The binder covers a surface of bacterial acylphosphatase where a helix and its neighbouring loops present a cluster of aromatic side chains, rimmed by charged residues and a pair of prolines. The binder is a nanobody of 121 residues, numbered sequentially along the chain rather than by an antibody scheme. All structures and binding outcomes here are computed predictions, not measurements.

Target sequence: MAAIIARRFLISGRVQGVFFRWFAKERADSLSLKGWVCNLPDGKVEVWAEGEEDKIRELRSHLQQGPPEAYVTSVQETEEEPRRIYTNFSISHFYR

Starting nanobody: QVQLVESGGGLVQAGGSLRLSCAASGFTVSGKYSAWYRQAPGKEREWVAAIGARRGSTRYADSVKGRFTISRDNAKNTVYLQMNSLKPEDTAVYYCNVVEEISDPSFRPYWGQGTQVTVSA

Predicted structure:
Amino acid sequence: MAAIIARRFLISGRVQGVFFRWFAKERADSLSLKGWVCNLPDGKVEVWAEGEEDKIRELRSHLQQGPPEAYVTSVQETEEEPRRIYTNFSISHFYR
Amino acid sequence: QVQLVESGGGLVQAGGSLRLSCAASGFTVSGKYSAWYRQAPGKEREWVAAIGARRGSTRYADSVKGRFTISRDNAKNTVYLQMNSLKPEDTAVYYCNVVEEISDPSFRPYWGQGTQVTVSA
């Protein structure tokens, strides 16, 4: 059984208003990842993902590509401790 | 009353072509994000191609770039996938997906039932 890890991704560029959150959720669901994605007030997209390391690596590759009409300029990745409270991958409101 | 129906699948020899259609009823494809996915037996569903909601920009998985073309015809309320230079590894059930944003952050996906594509060597 592979270890569960967590990663936070901060995605910059033209990434809001282009169905990026749907794209991220669909990819995460097909990779059996848990967590969330949201739009940030500064125009970035933030992703929290928990699951197997190779699946998270695949997700990162998809996030770098983005959906049509997106233009991704960077994907910042931060190691995090799994919270193990998520049962799915959801599109969430930005808090604050 | 609301549905997406894929058609145009079938058996084709390697190197051949097929055009898949995804016809919507009960809602319009105009202004909505659309994509094609495929799933071979025993494998995970794989994203293939997408077309953007507003500008109609397209994006493709590396495995199909240069061979497949996604398009949308708003007048016929249909999304298409033109598949050229088909290979046995393209064999799969192909699914159409159309997505609308209801309100931030809520999205509504529509899915078809799938159409089989089989590519023989």

At the start, binder Y33 in CDR1 and V99 and F107 in CDR3 lie against target F19 and W22. CDR2 follows the target loop around P68 and E69, while the framework meets target E26 and R27. Each round makes swaps in the parent sequence, the best design so far.

Round 1 makes G52F/R54H in CDR2, and predicted binding is greatly reduced. The new phenylalanine reaches target F19, P68 and E69, but histidine loses the arginine's hydrogen bonds to target G17 and E69. Binder R59 also loses some of its hold. Either crowding or the lost bonds could be responsible.

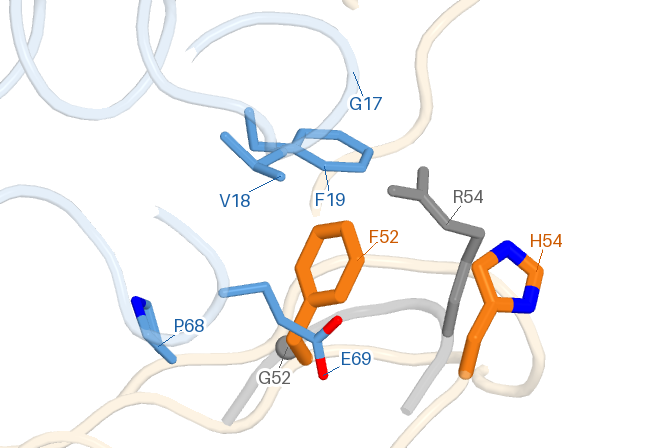
G52F/R54H near target G17, F19 and E69, with old side chains gray, new ones orange and target residues blue. Dashes in these pictures mark polar contacts in a single prediction; the text follows the consensus of the predictions, so the two can differ.

In round 2, Y33D/D104E is predicted to destabilize the complex severely, and no reliable binding arrangement emerges. Glutamate keeps the charge that pairs binder D104 with target R21, so the likelier cause is the acid replacing a ring against target F19 and W22.

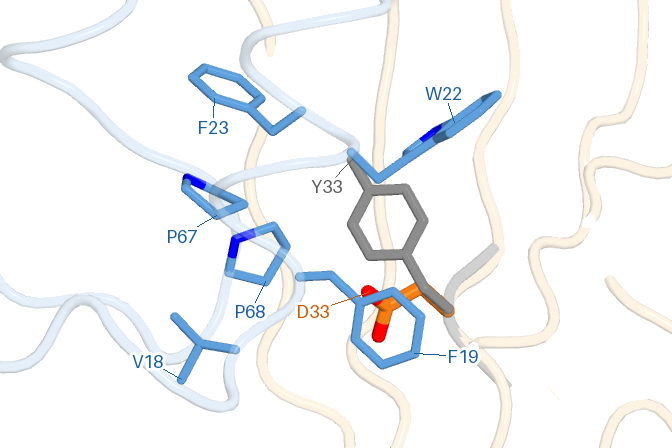
Y33D overlaid on the parent's pose, near target F19, W22 and F23.

Round 3 tests Y33G alone, and predicted binding drops sharply. With no side chain here to meet target F19 and W22, the nanobody cannot be placed with confidence. This suggests that the tyrosine is an anchor.

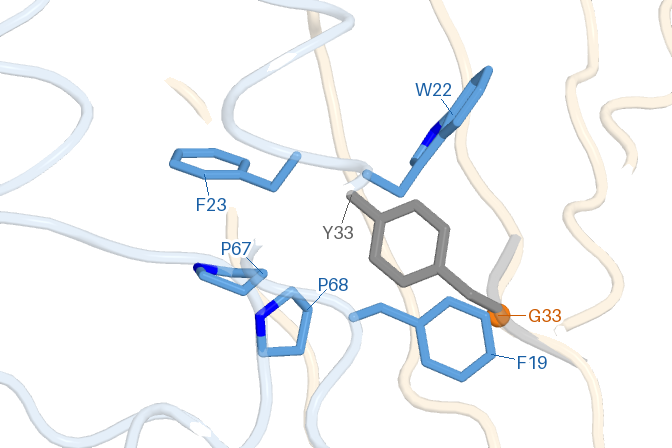
Y33G in the parent's pose, with target F19, W22 and P68.

G52N/D104W, in round 4, greatly reduces predicted binding and leaves the pose uncertain. Asparagine adds bulk where glycine only grazes target P68 and E69, and tryptophan cannot form the salt bridge to target R21. Their effects cannot be separated.

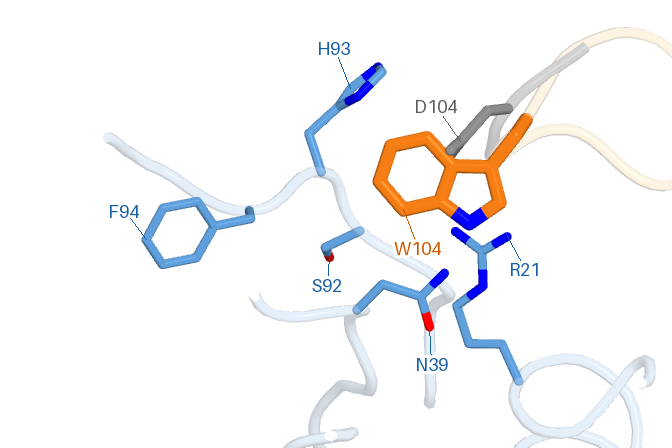
D104W laid onto the parent's pose, beside target R21 and H93.

Round 5 brings S57L, and predicted binding is improved. Like serine, this CDR2 leucine rests against target E69, but it adds a backbone hydrogen bond there, while binder E101 gains contact with target F19. The larger side chain may help seat the loop. S57L enters the parent sequence.

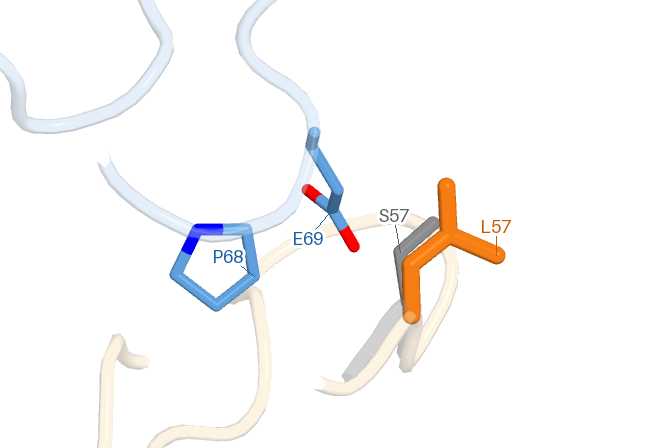
S57L beside target P68 and E69.

Round 6, E101Q/P105T in CDR3, is predicted to stabilize the complex. Glutamine stays against target F19 but gives up a salt bridge to target R21. Threonine touches target I91 and H93, where proline touches S92 and H93, and binder D104 gains a backbone hydrogen bond to target R21. Removing proline may let the loop settle, though neither swap is tested alone. Both are carried forward.

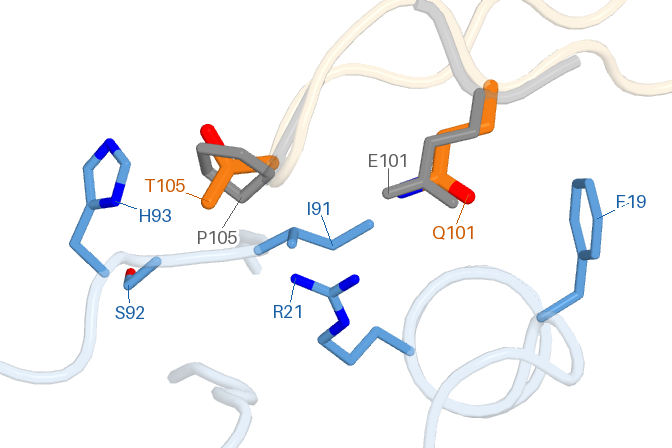
E101Q/P105T with target F19, R21, I91 and H93.

With L57I in round 7, predicted binding is essentially unchanged. Isoleucine keeps leucine's contacts with target E69 and adds P68, while binder R45 loses its salt bridge to target E26. Either aliphatic shape seems acceptable, and leucine stays.

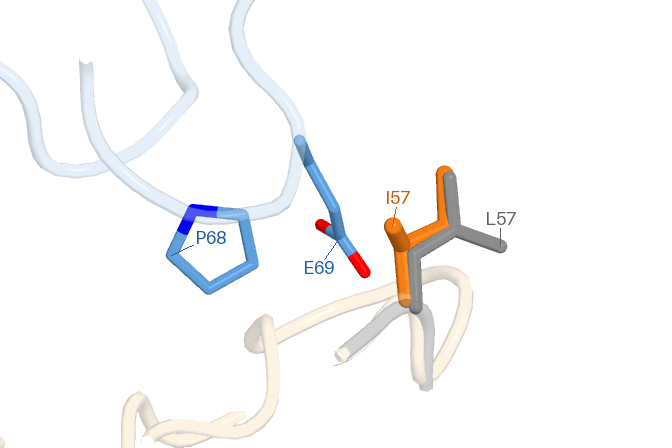
L57I next to target P68 and E69.

Round 8 introduces R54K/R59G, which improves predicted binding. Lysine preserves the backbone hydrogen bond to target E69. Glycine gives up arginine's hydrogen bonds to the target backbone from Q65 to P67 and only brushes P68. Meanwhile, binder R45 gains contacts with target E26 and R27, so the framework may sit better against the helix, although the local losses alone would suggest the opposite outcome. Both swaps join the parent sequence.

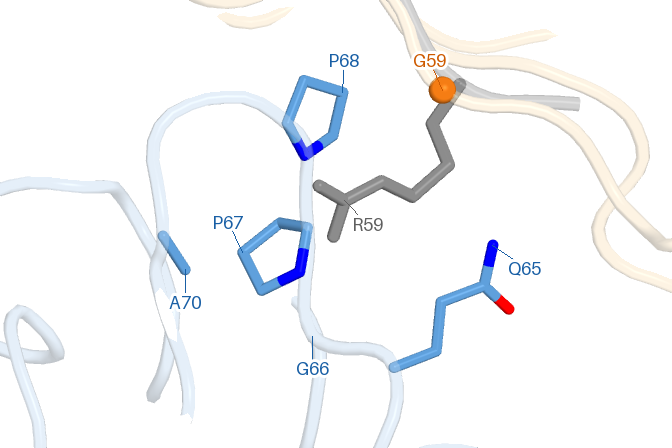
R59G beside target Q65, G66, P67 and P68.

In round 9, Y33M/T105N reduces predicted binding. Methionine holds target F19 but misses W22, while asparagine trades contact with target I91 for a hydrogen bond to R21. Binder R45 also loses contacts with the helix. Thinner coverage of the aromatic cluster is a plausible cause.

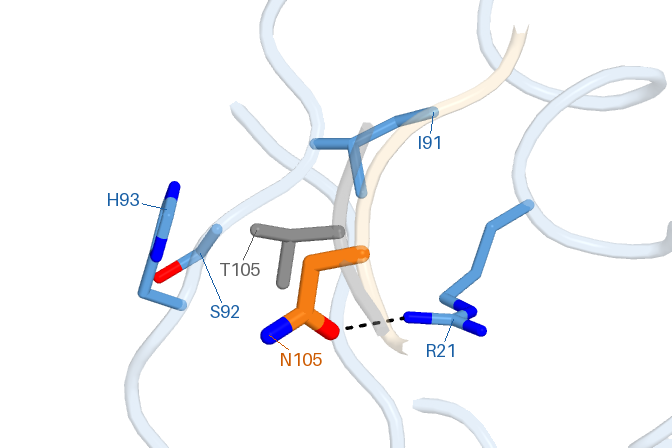
T105N among target R21, I91 and H93.

Y33I, the swap of round 10, is predicted to destabilize the complex greatly. No dependable pose remains. Hydrophobicity alone seems insufficient, since a short, branched chain probably cannot span target F19 and W22 as the tyrosine ring does.

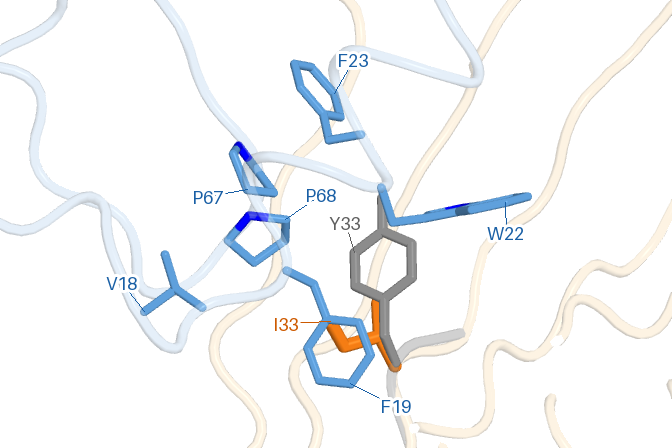
Y33I superimposed on the parent's pose, near target F19, W22 and F23.

Round 11 combines Y33R/F107D, and predicted binding falls steeply, with no trustworthy placement of the nanobody. Both original rings lie against target F19 and W22, where burying charges would probably carry a high cost in lost hydration.

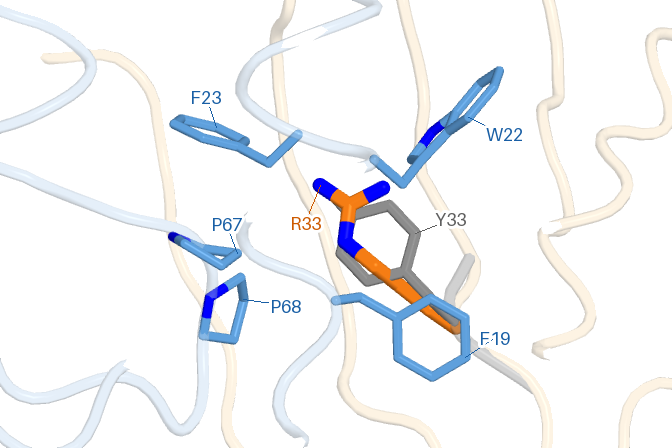
Y33R in the parent's pose, facing target F19 and W22.

For L57T/V99L in round 12, predicted binding is much reduced. Threonine keeps the contacts with target E69, and leucine, like valine, touches target F19 and W22, so the local contacts do not explain the drop. Binder R45 loses contacts with target E26 and S30, perhaps because extra bulk at binder position 99 shifts the framework.

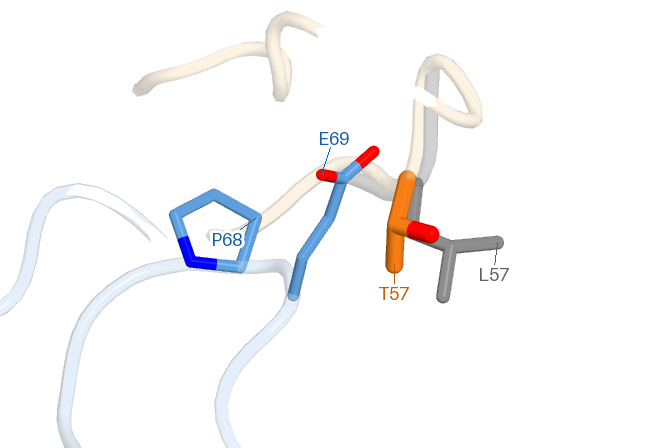
L57T alongside target P68 and E69.

Round 13 makes R55W and leaves predicted binding about the same. In this CDR2 position, tryptophan replaces a like-charge approach to target R14 with packing and keeps the contacts with target E69. The apparent relief brings no clear gain, so arginine remains.

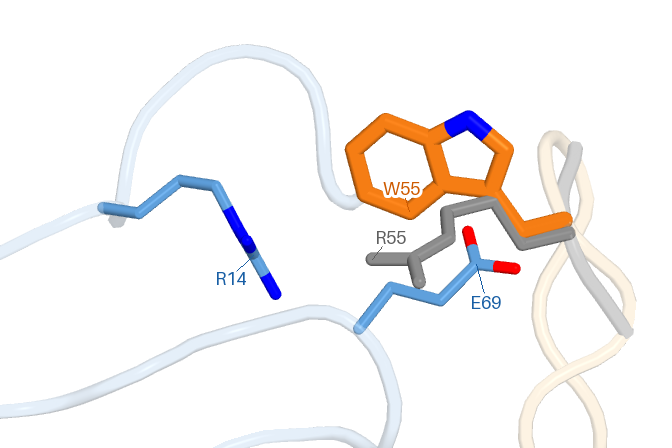
R55W with target R14 and E69.

G56L/L57P, in round 14, is predicted to destabilize the complex. Both positions lose their backbone hydrogen bonds to target E69, though proline still touches that residue and target P68. Proline has no amide hydrogen to donate, and leucine disfavors some turns open to glycine, so either could disturb CDR2.

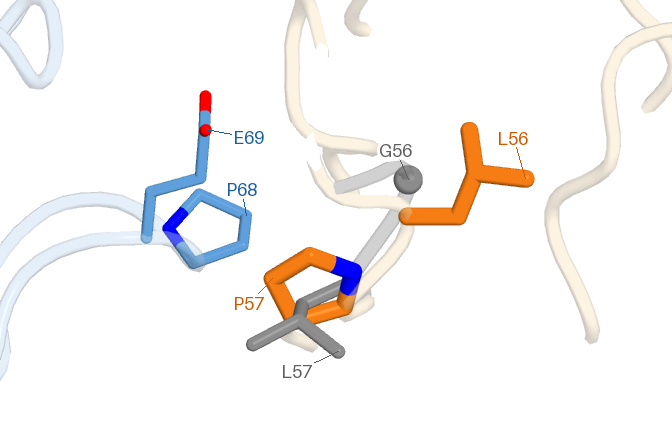
G56L/L57P near target P68 and E69.

Round 15 pairs Y33V/A50V, and predicted binding is strongly reduced, with the pose unresolved. One valine removes the ring against target F19 and W22, and the other enlarges a small side chain against target P68. Earlier single swaps suggest that losing the tyrosine could suffice.

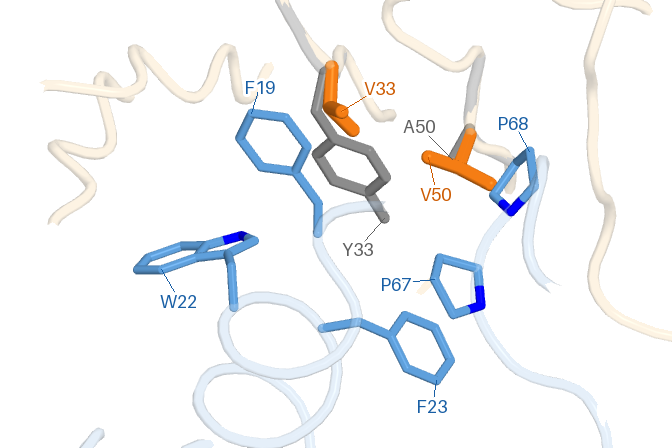
Y33V/A50V overlaid on the parent's pose, with target F19, W22 and P68.

In round 16, R55D/F107M is predicted to destabilize the complex heavily, and no convincing pose is found. Aspartate puts a negative charge near target E69, while methionine replaces a ring that touches target F19, R21, W22 and I91. Either could be costly.

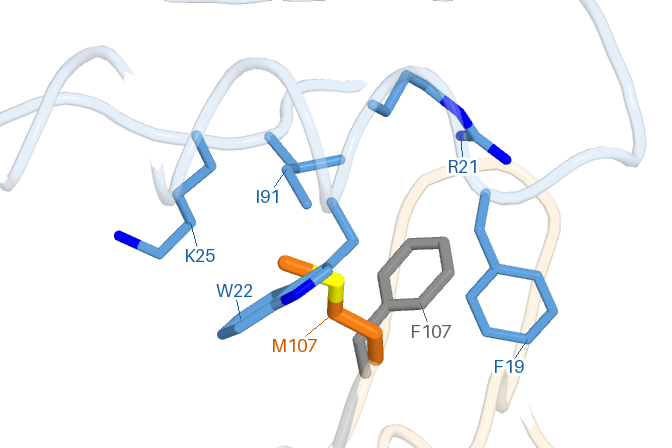
F107M in the parent's pose, among target F19, R21, W22 and I91.

Round 17 makes L57S/T105D, with predicted binding roughly unchanged. Serine keeps the backbone hydrogen bond to target E69 but loses the packing. Aspartate leaves target I91 and forms a salt bridge with target R21 as binder D104 loses its own, so the bridge seems merely to change hands. Neither swap is kept.

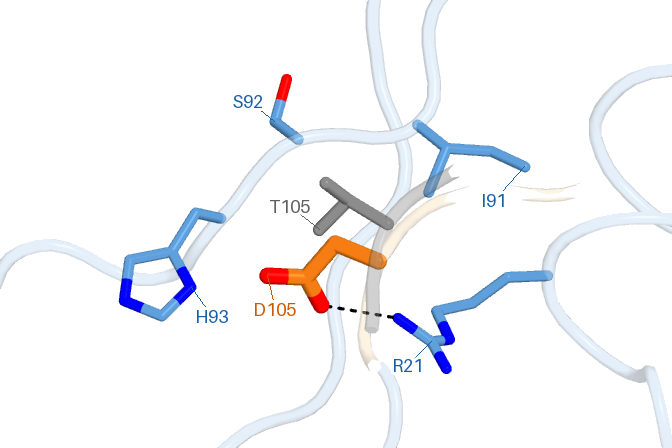
T105D beside target R21, I91 and H93.

The best design is the parent sequence from round 8, carrying R54K/S57L/R59G/E101Q/P105T. Its predicted binding is greatly improved over the start, and its interface is modelled with confidence.

Final nanobody: QVQLVESGGGLVQAGGSLRLSCAASGFTVSGKYSAWYRQAPGKEREWVAAIGAKRGLTGYADSVKGRFTISRDNAKNTVYLQMNSLKPEDTAVYYCNVVEQISDTSFRPYWGQGTQVTVSA

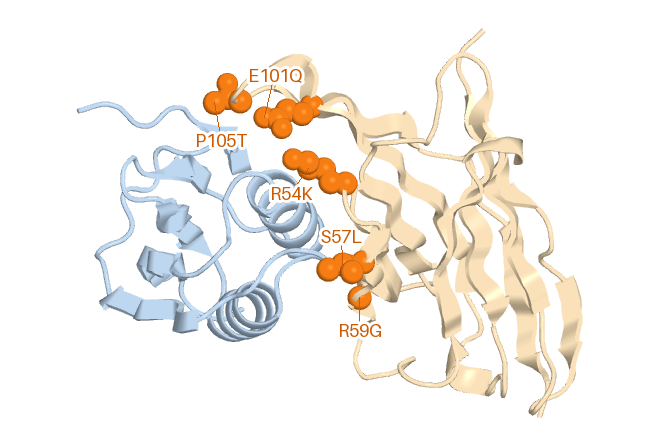
The whole final complex, with the target pale blue, the binder pale orange and side chains that differ from the start as orange spheres.

The predictions favor a binder that covers target F19 and W22 with aromatic rings. Binder Y33 has the clearest support, while F107 and the compact V99 look worth keeping on the evidence of paired swaps. In CDR2, they favor backbone hydrogen bonds to target E69 from positions 54 to 57, with leucine or isoleucine at 57, glycines retained at 52 and 56, and K54 together with G59. In CDR3, they favor Q101 together with T105, and one acidic side chain paired with target R21 appears sufficient. They disfavor small, aliphatic or charged replacements for the binder's tyrosine anchor and, less certainly, added bulk at 52 or 99 and swaps that break the CDR2 backbone bonds.